# Editing a minibinder against an inovirus-type Gp2 protein

The target is an inovirus-type Gp2 protein from Enterobacterales, and the sequence used here may represent a single domain of it. Its binding site combines exposed strands, a helix face and nearby loops.

Target sequence: MNHSYTRASDDVSADAVSTRAFLQQAVDHYPRLAAFCFTLKLPYREAMSEYRSLILRFHTEVWQRTGEYSRQRQQVRQSSPPTILRWMWESASAPEYKIVLLMNLDTLGAWRDEVVQQEISGILREAWRTVTGTDSNVTSMASFIISRTERCSFSQPFSQLQTRVNEMVSPVMTARTGVVCP

The binder has 63 residues and meets this site with two strands and a helix.

Starting binder sequence: DDDYEYLSFELEFESKSGIKFIFDETAFYDKEEGITDEDREEFEEFREFYEELMKEAIEKANQ

The binder's second strand pairs with the target's backbone from Val172 to Val180, while its helix lies along the target's helix from Arg52 to Trp63. Each round edits the best design so far. All structures, and all verdicts on whether an edit helps, hurts or leaves binding alone, come from computation rather than measurement.

## Round 1: p.Glu51Pro

Glu51, in the binder's helix, has no lasting contact with the target. With proline in its place, predicted affinity rises, and the edit is kept.

The proline makes no lasting contact either. Elsewhere, the salt bridge to the target's Arg52 passes from binder Glu42 to Glu25, and binder Ala61 meets target Trp63. Proline often bends a helix and may reseat this one, but the contacts do not clearly explain the gain.

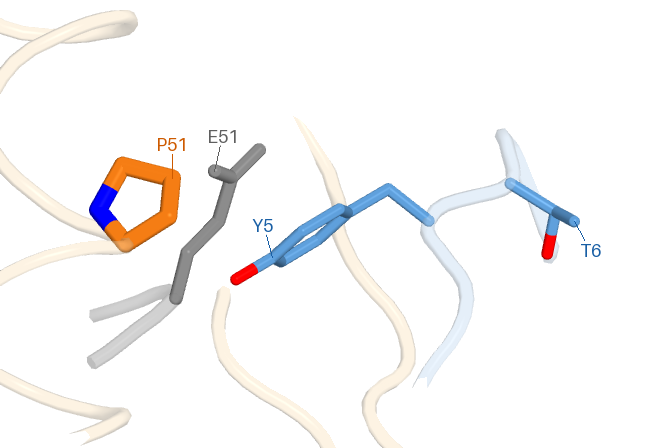
The p.Glu51Pro edit, with the old side chain in gray, the new one in orange and target Tyr5 and Thr6 in blue. Each close-up shows one of several predicted models, with close polar atoms joined by dashes; only those that persist from model to model count as bonds in the text.

## Round 2: p.Glu25Ala

Glu25, on the binder's second strand, forms that salt bridge and lies against the target's Trp89 and Met173. Trimming it to alanine sends computed binding up sharply, so the edit carries forward.

Ala25 touches target Ala175, and the binder resettles. Its Phe43 reaches target Met173, its Phe46 reaches Trp89, and its Glu45 pairs with Arg52. Removing a charge from this greasy patch probably lets the helix's aromatic rings close in.

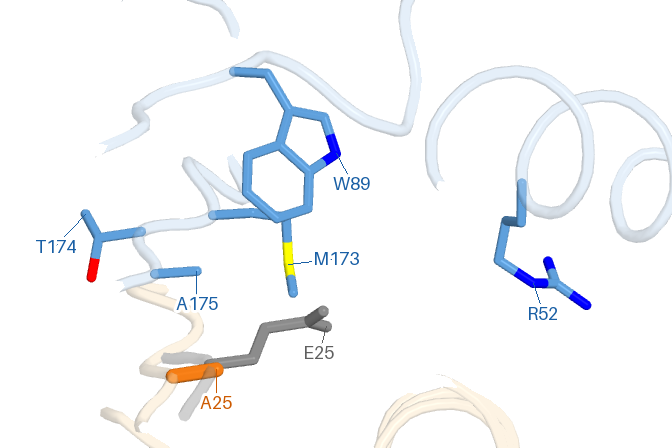
The p.Glu25Ala edit with target Arg52, Trp89, Met173 and Ala175.

## Round 3: p.Ala27Met

Further along the same strand, binder Ala27 rests against target Met173. Predicted affinity falls steeply with methionine, and alanine stays.

The longer side chain touches target Pro171 as well as Met173, but the binder moves. There may be too little room here, so that the added contact comes at the expense of overall fit.

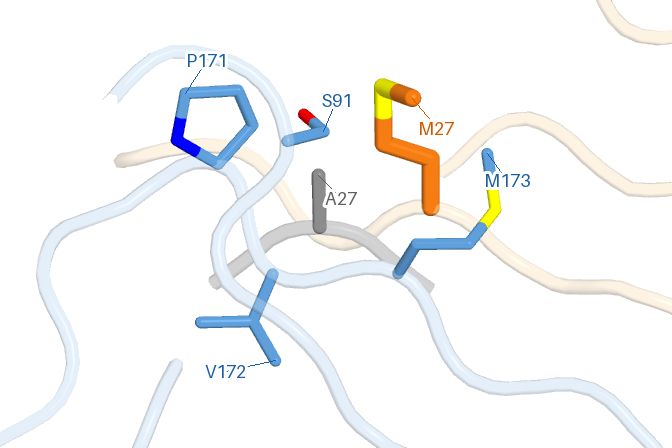
The p.Ala27Met edit beside target Ser91, Pro171, Val172 and Met173.

## Round 4: p.Tyr4Phe

Tyr4, on the binder's first strand, contacts target Ser18. Removing its hydroxyl leaves computed binding about level, and the edit is set aside.

Phenylalanine touches target Ser18 and Thr19, and a change in the binder's position brings its Leu53 against target Arg57. The hydroxyl appears dispensable.

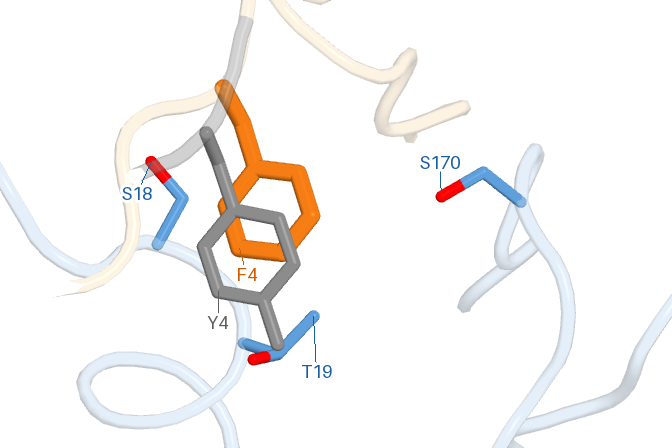
The p.Tyr4Phe edit with target Ser18, Thr19 and Ser170.

## Round 5: p.Lys60Glu

Lys60, near the end of the binder's helix, only grazes target Gln64. Predicted affinity holds steady when the charge is reversed, so lysine remains.

Glutamate is just as loosely engaged. Binder Met54 gains contact with target His59, while binder Ala57 loses contact with Gln64. Position 60 is probably too peripheral for its charge to matter.

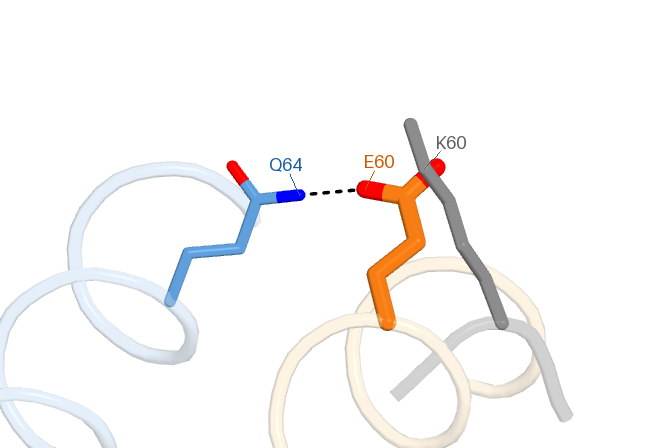
The p.Lys60Glu edit near target Gln64.

## Round 6: p.Ile22Ser

Ile22, on the binder's second strand, shares a backbone hydrogen bond with target Gly178 and leans on Val180. Serine makes little difference to computed binding and is not adopted.

The backbone bond survives, although the Val180 contact disappears, as does one between binder Ile19 and target Val179. Strand pairing seems to count for more here than the side chain.

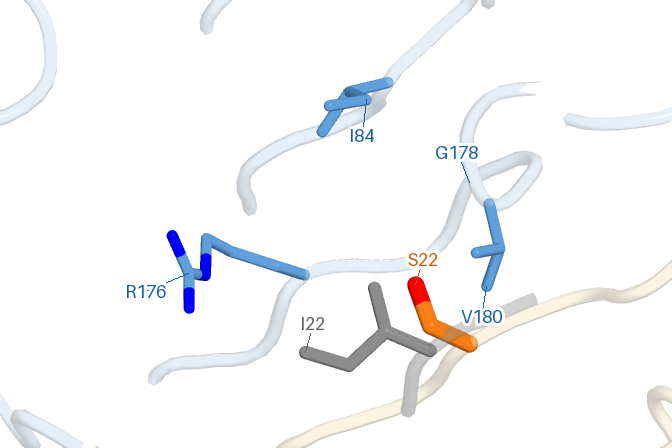
The p.Ile22Ser edit with target Ile84, Arg176, Gly178 and Val180.

## Round 7: p.Phe28Glu and p.Phe46Tyr

Phe28, on the binder's second strand, covers target Ala16 through Thr19 and Thr174, and its backbone pairs with Val172. Phe46, in the binder's helix, sits against target Leu56, Trp89 and Met173. With glutamate at 28 and tyrosine at 46, predicted affinity rises. Both join the best design so far.

Glu28 keeps the backbone pairing and hydrogen-bonds to the backbone and side chain of target Thr19. Tyr46 retains the old ring's neighbors, adds target Arg52 and hydrogen-bonds to Trp89. As the binder adjusts, its Tyr6 settles on target Ala16 and Ser18 and its Ile22 reaches Ile84, while its Tyr4, Asp24 and Ala25 lose some packing.

Both new side chains plausibly help by placing a polar group beside a partner. Because they arrive together, neither can take the credit alone.

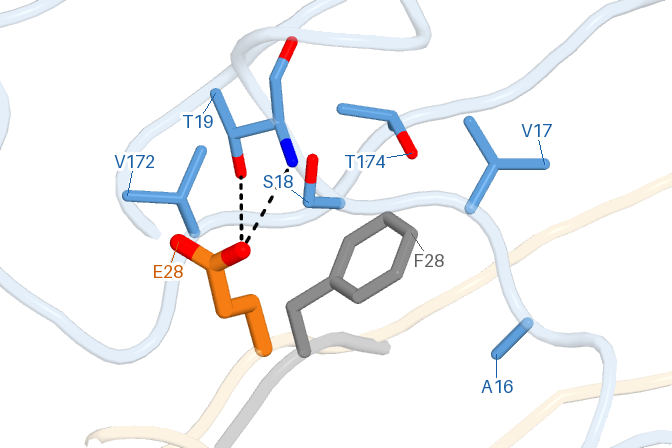
The p.Phe28Glu edit with target Ala16 through Thr19, Val172 and Thr174.

## Round 8: p.Glu28Met

Binder Glu28, now hydrogen-bonded to target Thr19, becomes methionine, which is similarly long but nonpolar. Computed binding goes down a long way, and glutamate is retained.

Methionine touches target Ser18, Thr19 and Thr174 and keeps the backbone bond to Val172, but the hydrogen bonding to Thr19 is gone and the binder is displaced. A flexible, greasy chain apparently cannot replace that directional anchor.

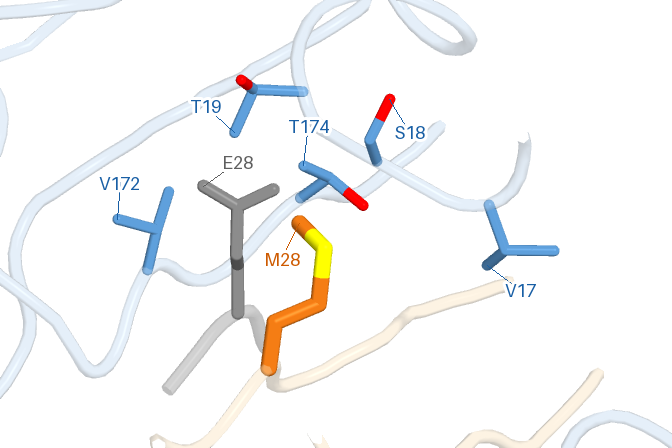
The p.Glu28Met edit with target Ser18, Thr19, Val172 and Thr174.

## Round 9: p.Phe49Ile

Phe49, in the binder's helix, spans target Ser49, Ser53 and Leu56. With isoleucine, predicted affinity is essentially unchanged, so phenylalanine stays.

Isoleucine keeps only the Leu56 contact, suggesting that covering the serines adds little.

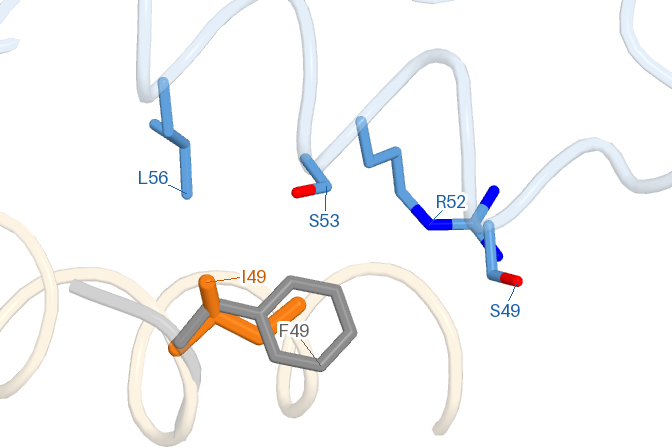
The p.Phe49Ile edit facing target Ser49, Arg52, Ser53 and Leu56.

## Round 10: p.Phe49Gln and p.Leu53Phe

Binder Phe49, over that same patch, becomes glutamine. A turn along the helix, binder Leu53, which touches target Leu56 and Arg57, becomes phenylalanine. Computed binding stays about the same, and neither edit is kept.

Gln49 only skims target Ser53 and Leu56, while the new ring covers both along with Arg57. One edit may offset the other, or this stretch may simply be tolerant.

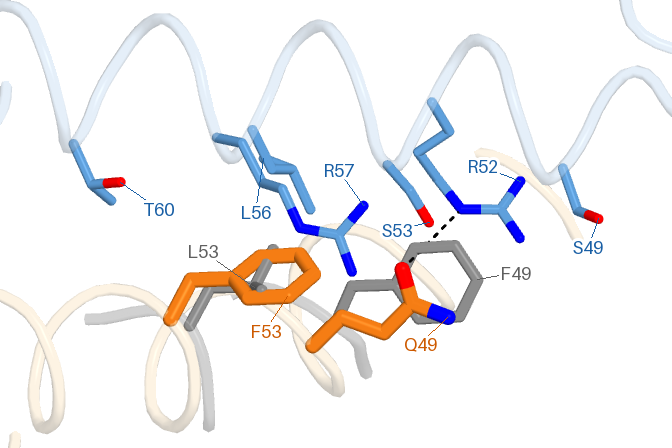
The p.Phe49Gln and p.Leu53Phe edits with target Ser49, Ser53, Leu56 and Arg57.

## Round 11: p.Asp30Thr

Asp30, late in the binder's second strand, makes faint contact with target Ser170. Threonine hardly moves predicted affinity and is left out.

Its backbone hydrogen-bonds to Ser170, which also gains bonds from binder Glu28 and Glu33. Hydrogen bonds at a loop like this may do little more than replace those with water.

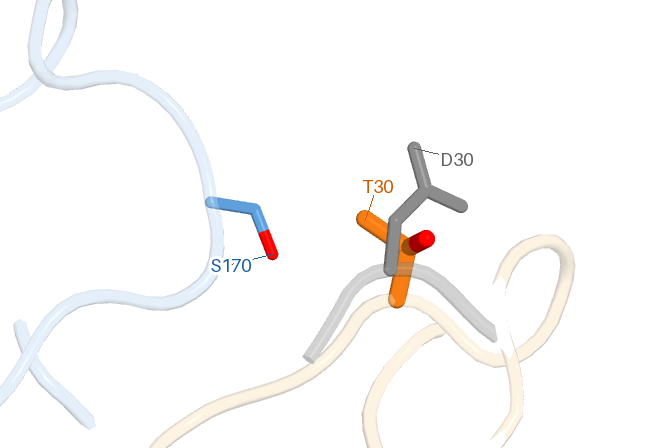
The p.Asp30Thr edit beside target Ser170.

## Round 12: p.Tyr29Leu

Next door, binder Tyr29 lies against target Pro171. Computed binding goes down with leucine, so tyrosine keeps its place.

Leucine only brushes target Ser170 and Pro171. The binder repositions, gaining some strand contacts but losing others, along with the salt bridge from its Glu42 to target Arg52. Aromatic rings stack well on proline, and a branched side chain probably gives poorer support.

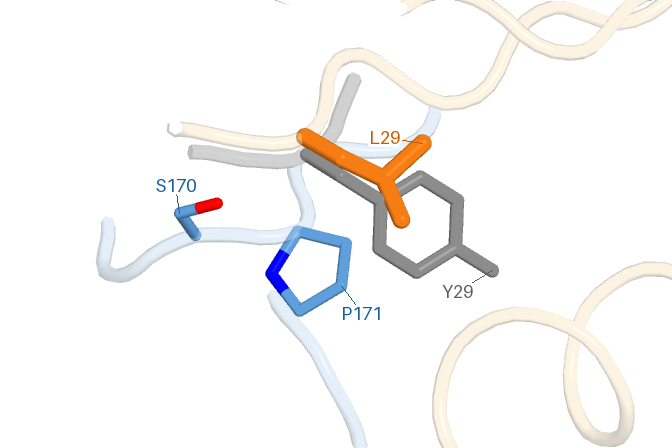
The p.Tyr29Leu edit with target Ser170 and Pro171.

## Round 13: p.Tyr46Arg

Binder Tyr46 nestles among target Arg52, Leu56, Trp89 and Met173, hydrogen-bonding to Trp89. Arginine brings a large fall in predicted affinity and is discarded.

It still reaches Leu56 and Met173, but loses Trp89 and puts a positive charge near Arg52. Repulsion likely compounds the loss of the ring.

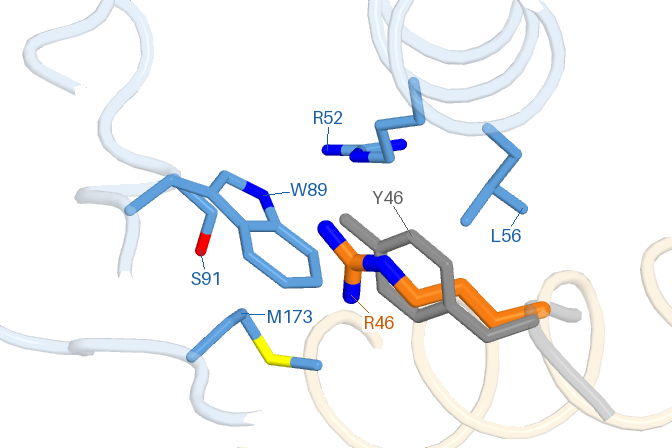
The p.Tyr46Arg edit among target Arg52, Leu56, Trp89 and Met173.

## Round 14: p.Ile22Ser and p.Tyr46Glu

Binder Ile22 now touches target Ile84, Thr177 and Val180, with its backbone bonded to Thr177 and Gly178. It becomes serine, while binder Tyr46, in the pocket by target Trp89, becomes glutamate. Computed binding goes down, and the best design so far stands.

Ser22 keeps the backbone bonds but sheds the packing. Glu46 forms a salt bridge with target Arg52 and touches Leu56, yet loses Trp89 and Met173. Serine alone is neutral in round 6, albeit in an earlier design, so the missing ring is the likelier cause. Even a complementary charge seems unable to replace it.

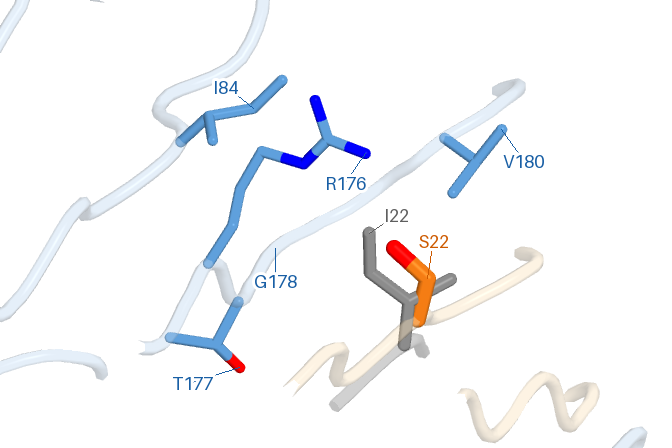
The p.Ile22Ser edit with target Ile84, Thr177, Gly178 and Val180.

## Round 15: p.Glu12Arg

Glu12, on the binder's first strand, pairs with the backbone of target Arg7. Predicted affinity is much the same with arginine, and the edit is not carried forward.

The backbone bond now goes to target Tyr5. Since both residues engage through the main chain, their charge probably matters little.

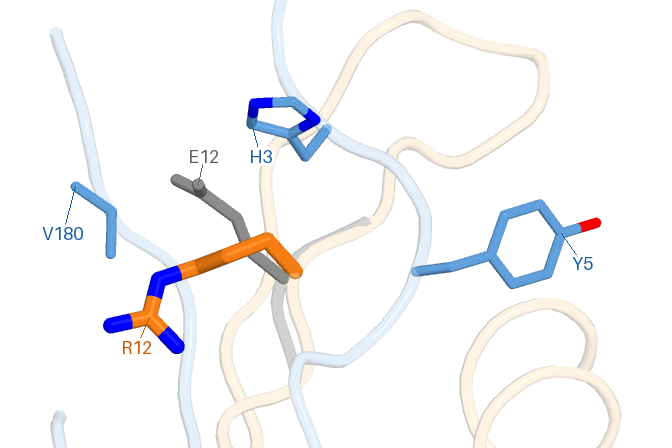
The p.Glu12Arg edit with target His3, Tyr5 and Val180.

## The final design

The best design overall carries p.Glu25Ala, p.Phe28Glu, p.Phe46Tyr and p.Glu51Pro. Its predicted affinity is far above that of the start, and its interface is modelled with confidence.

Final binder sequence: DDDYEYLSFELEFESKSGIKFIFDATAEYDKEEGITDEDREEFEEYREFYPELMKEAIEKANQ

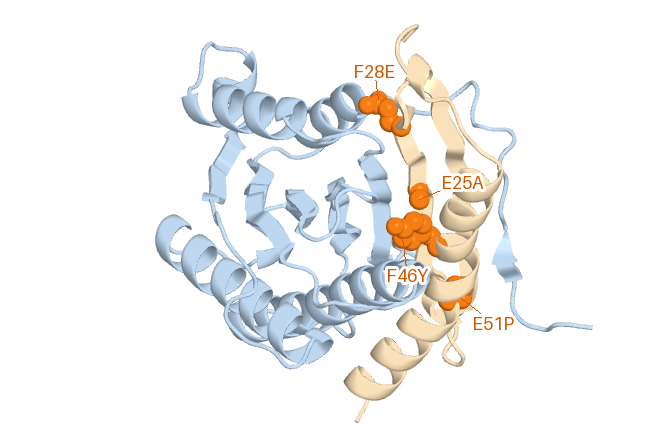
The whole final complex, with the target pale blue, the binder pale orange and the side chains that differ from the start as orange spheres.

## What this target wants

The predictions favor a binder strand that pairs with the target's backbone from Val172 to Val180, using binder positions 20, 22, 24, 26 and 28. Along it, they prefer small residues at 25 and 27, a glutamate at 28 that can hydrogen-bond to target Thr19, and an aromatic ring at 29 against target Pro171.

On the binder's helix, they favor an aromatic residue at 46, where tyrosine meets target Leu56 and Met173 and hydrogen-bonds to Trp89. In the final model, binder Glu42 and Glu45 pair with target Arg52, and binder Asp24 with target Arg176. Hydrophobic binder residues, including Phe21, Phe23, Leu53, Met54 and Ile58, cover target Leu56 and Trp63. Proline at binder position 51 is also favored, for unclear reasons.

Binder positions 4, 12, 30, 49 and 60 tolerate the edits tried, as does 22 when changed alone. The predictions argue against glutamate at 25, methionine at 27 or 28, and giving up the ring at 29 or 46, especially for a positive charge beside the target's Arg52.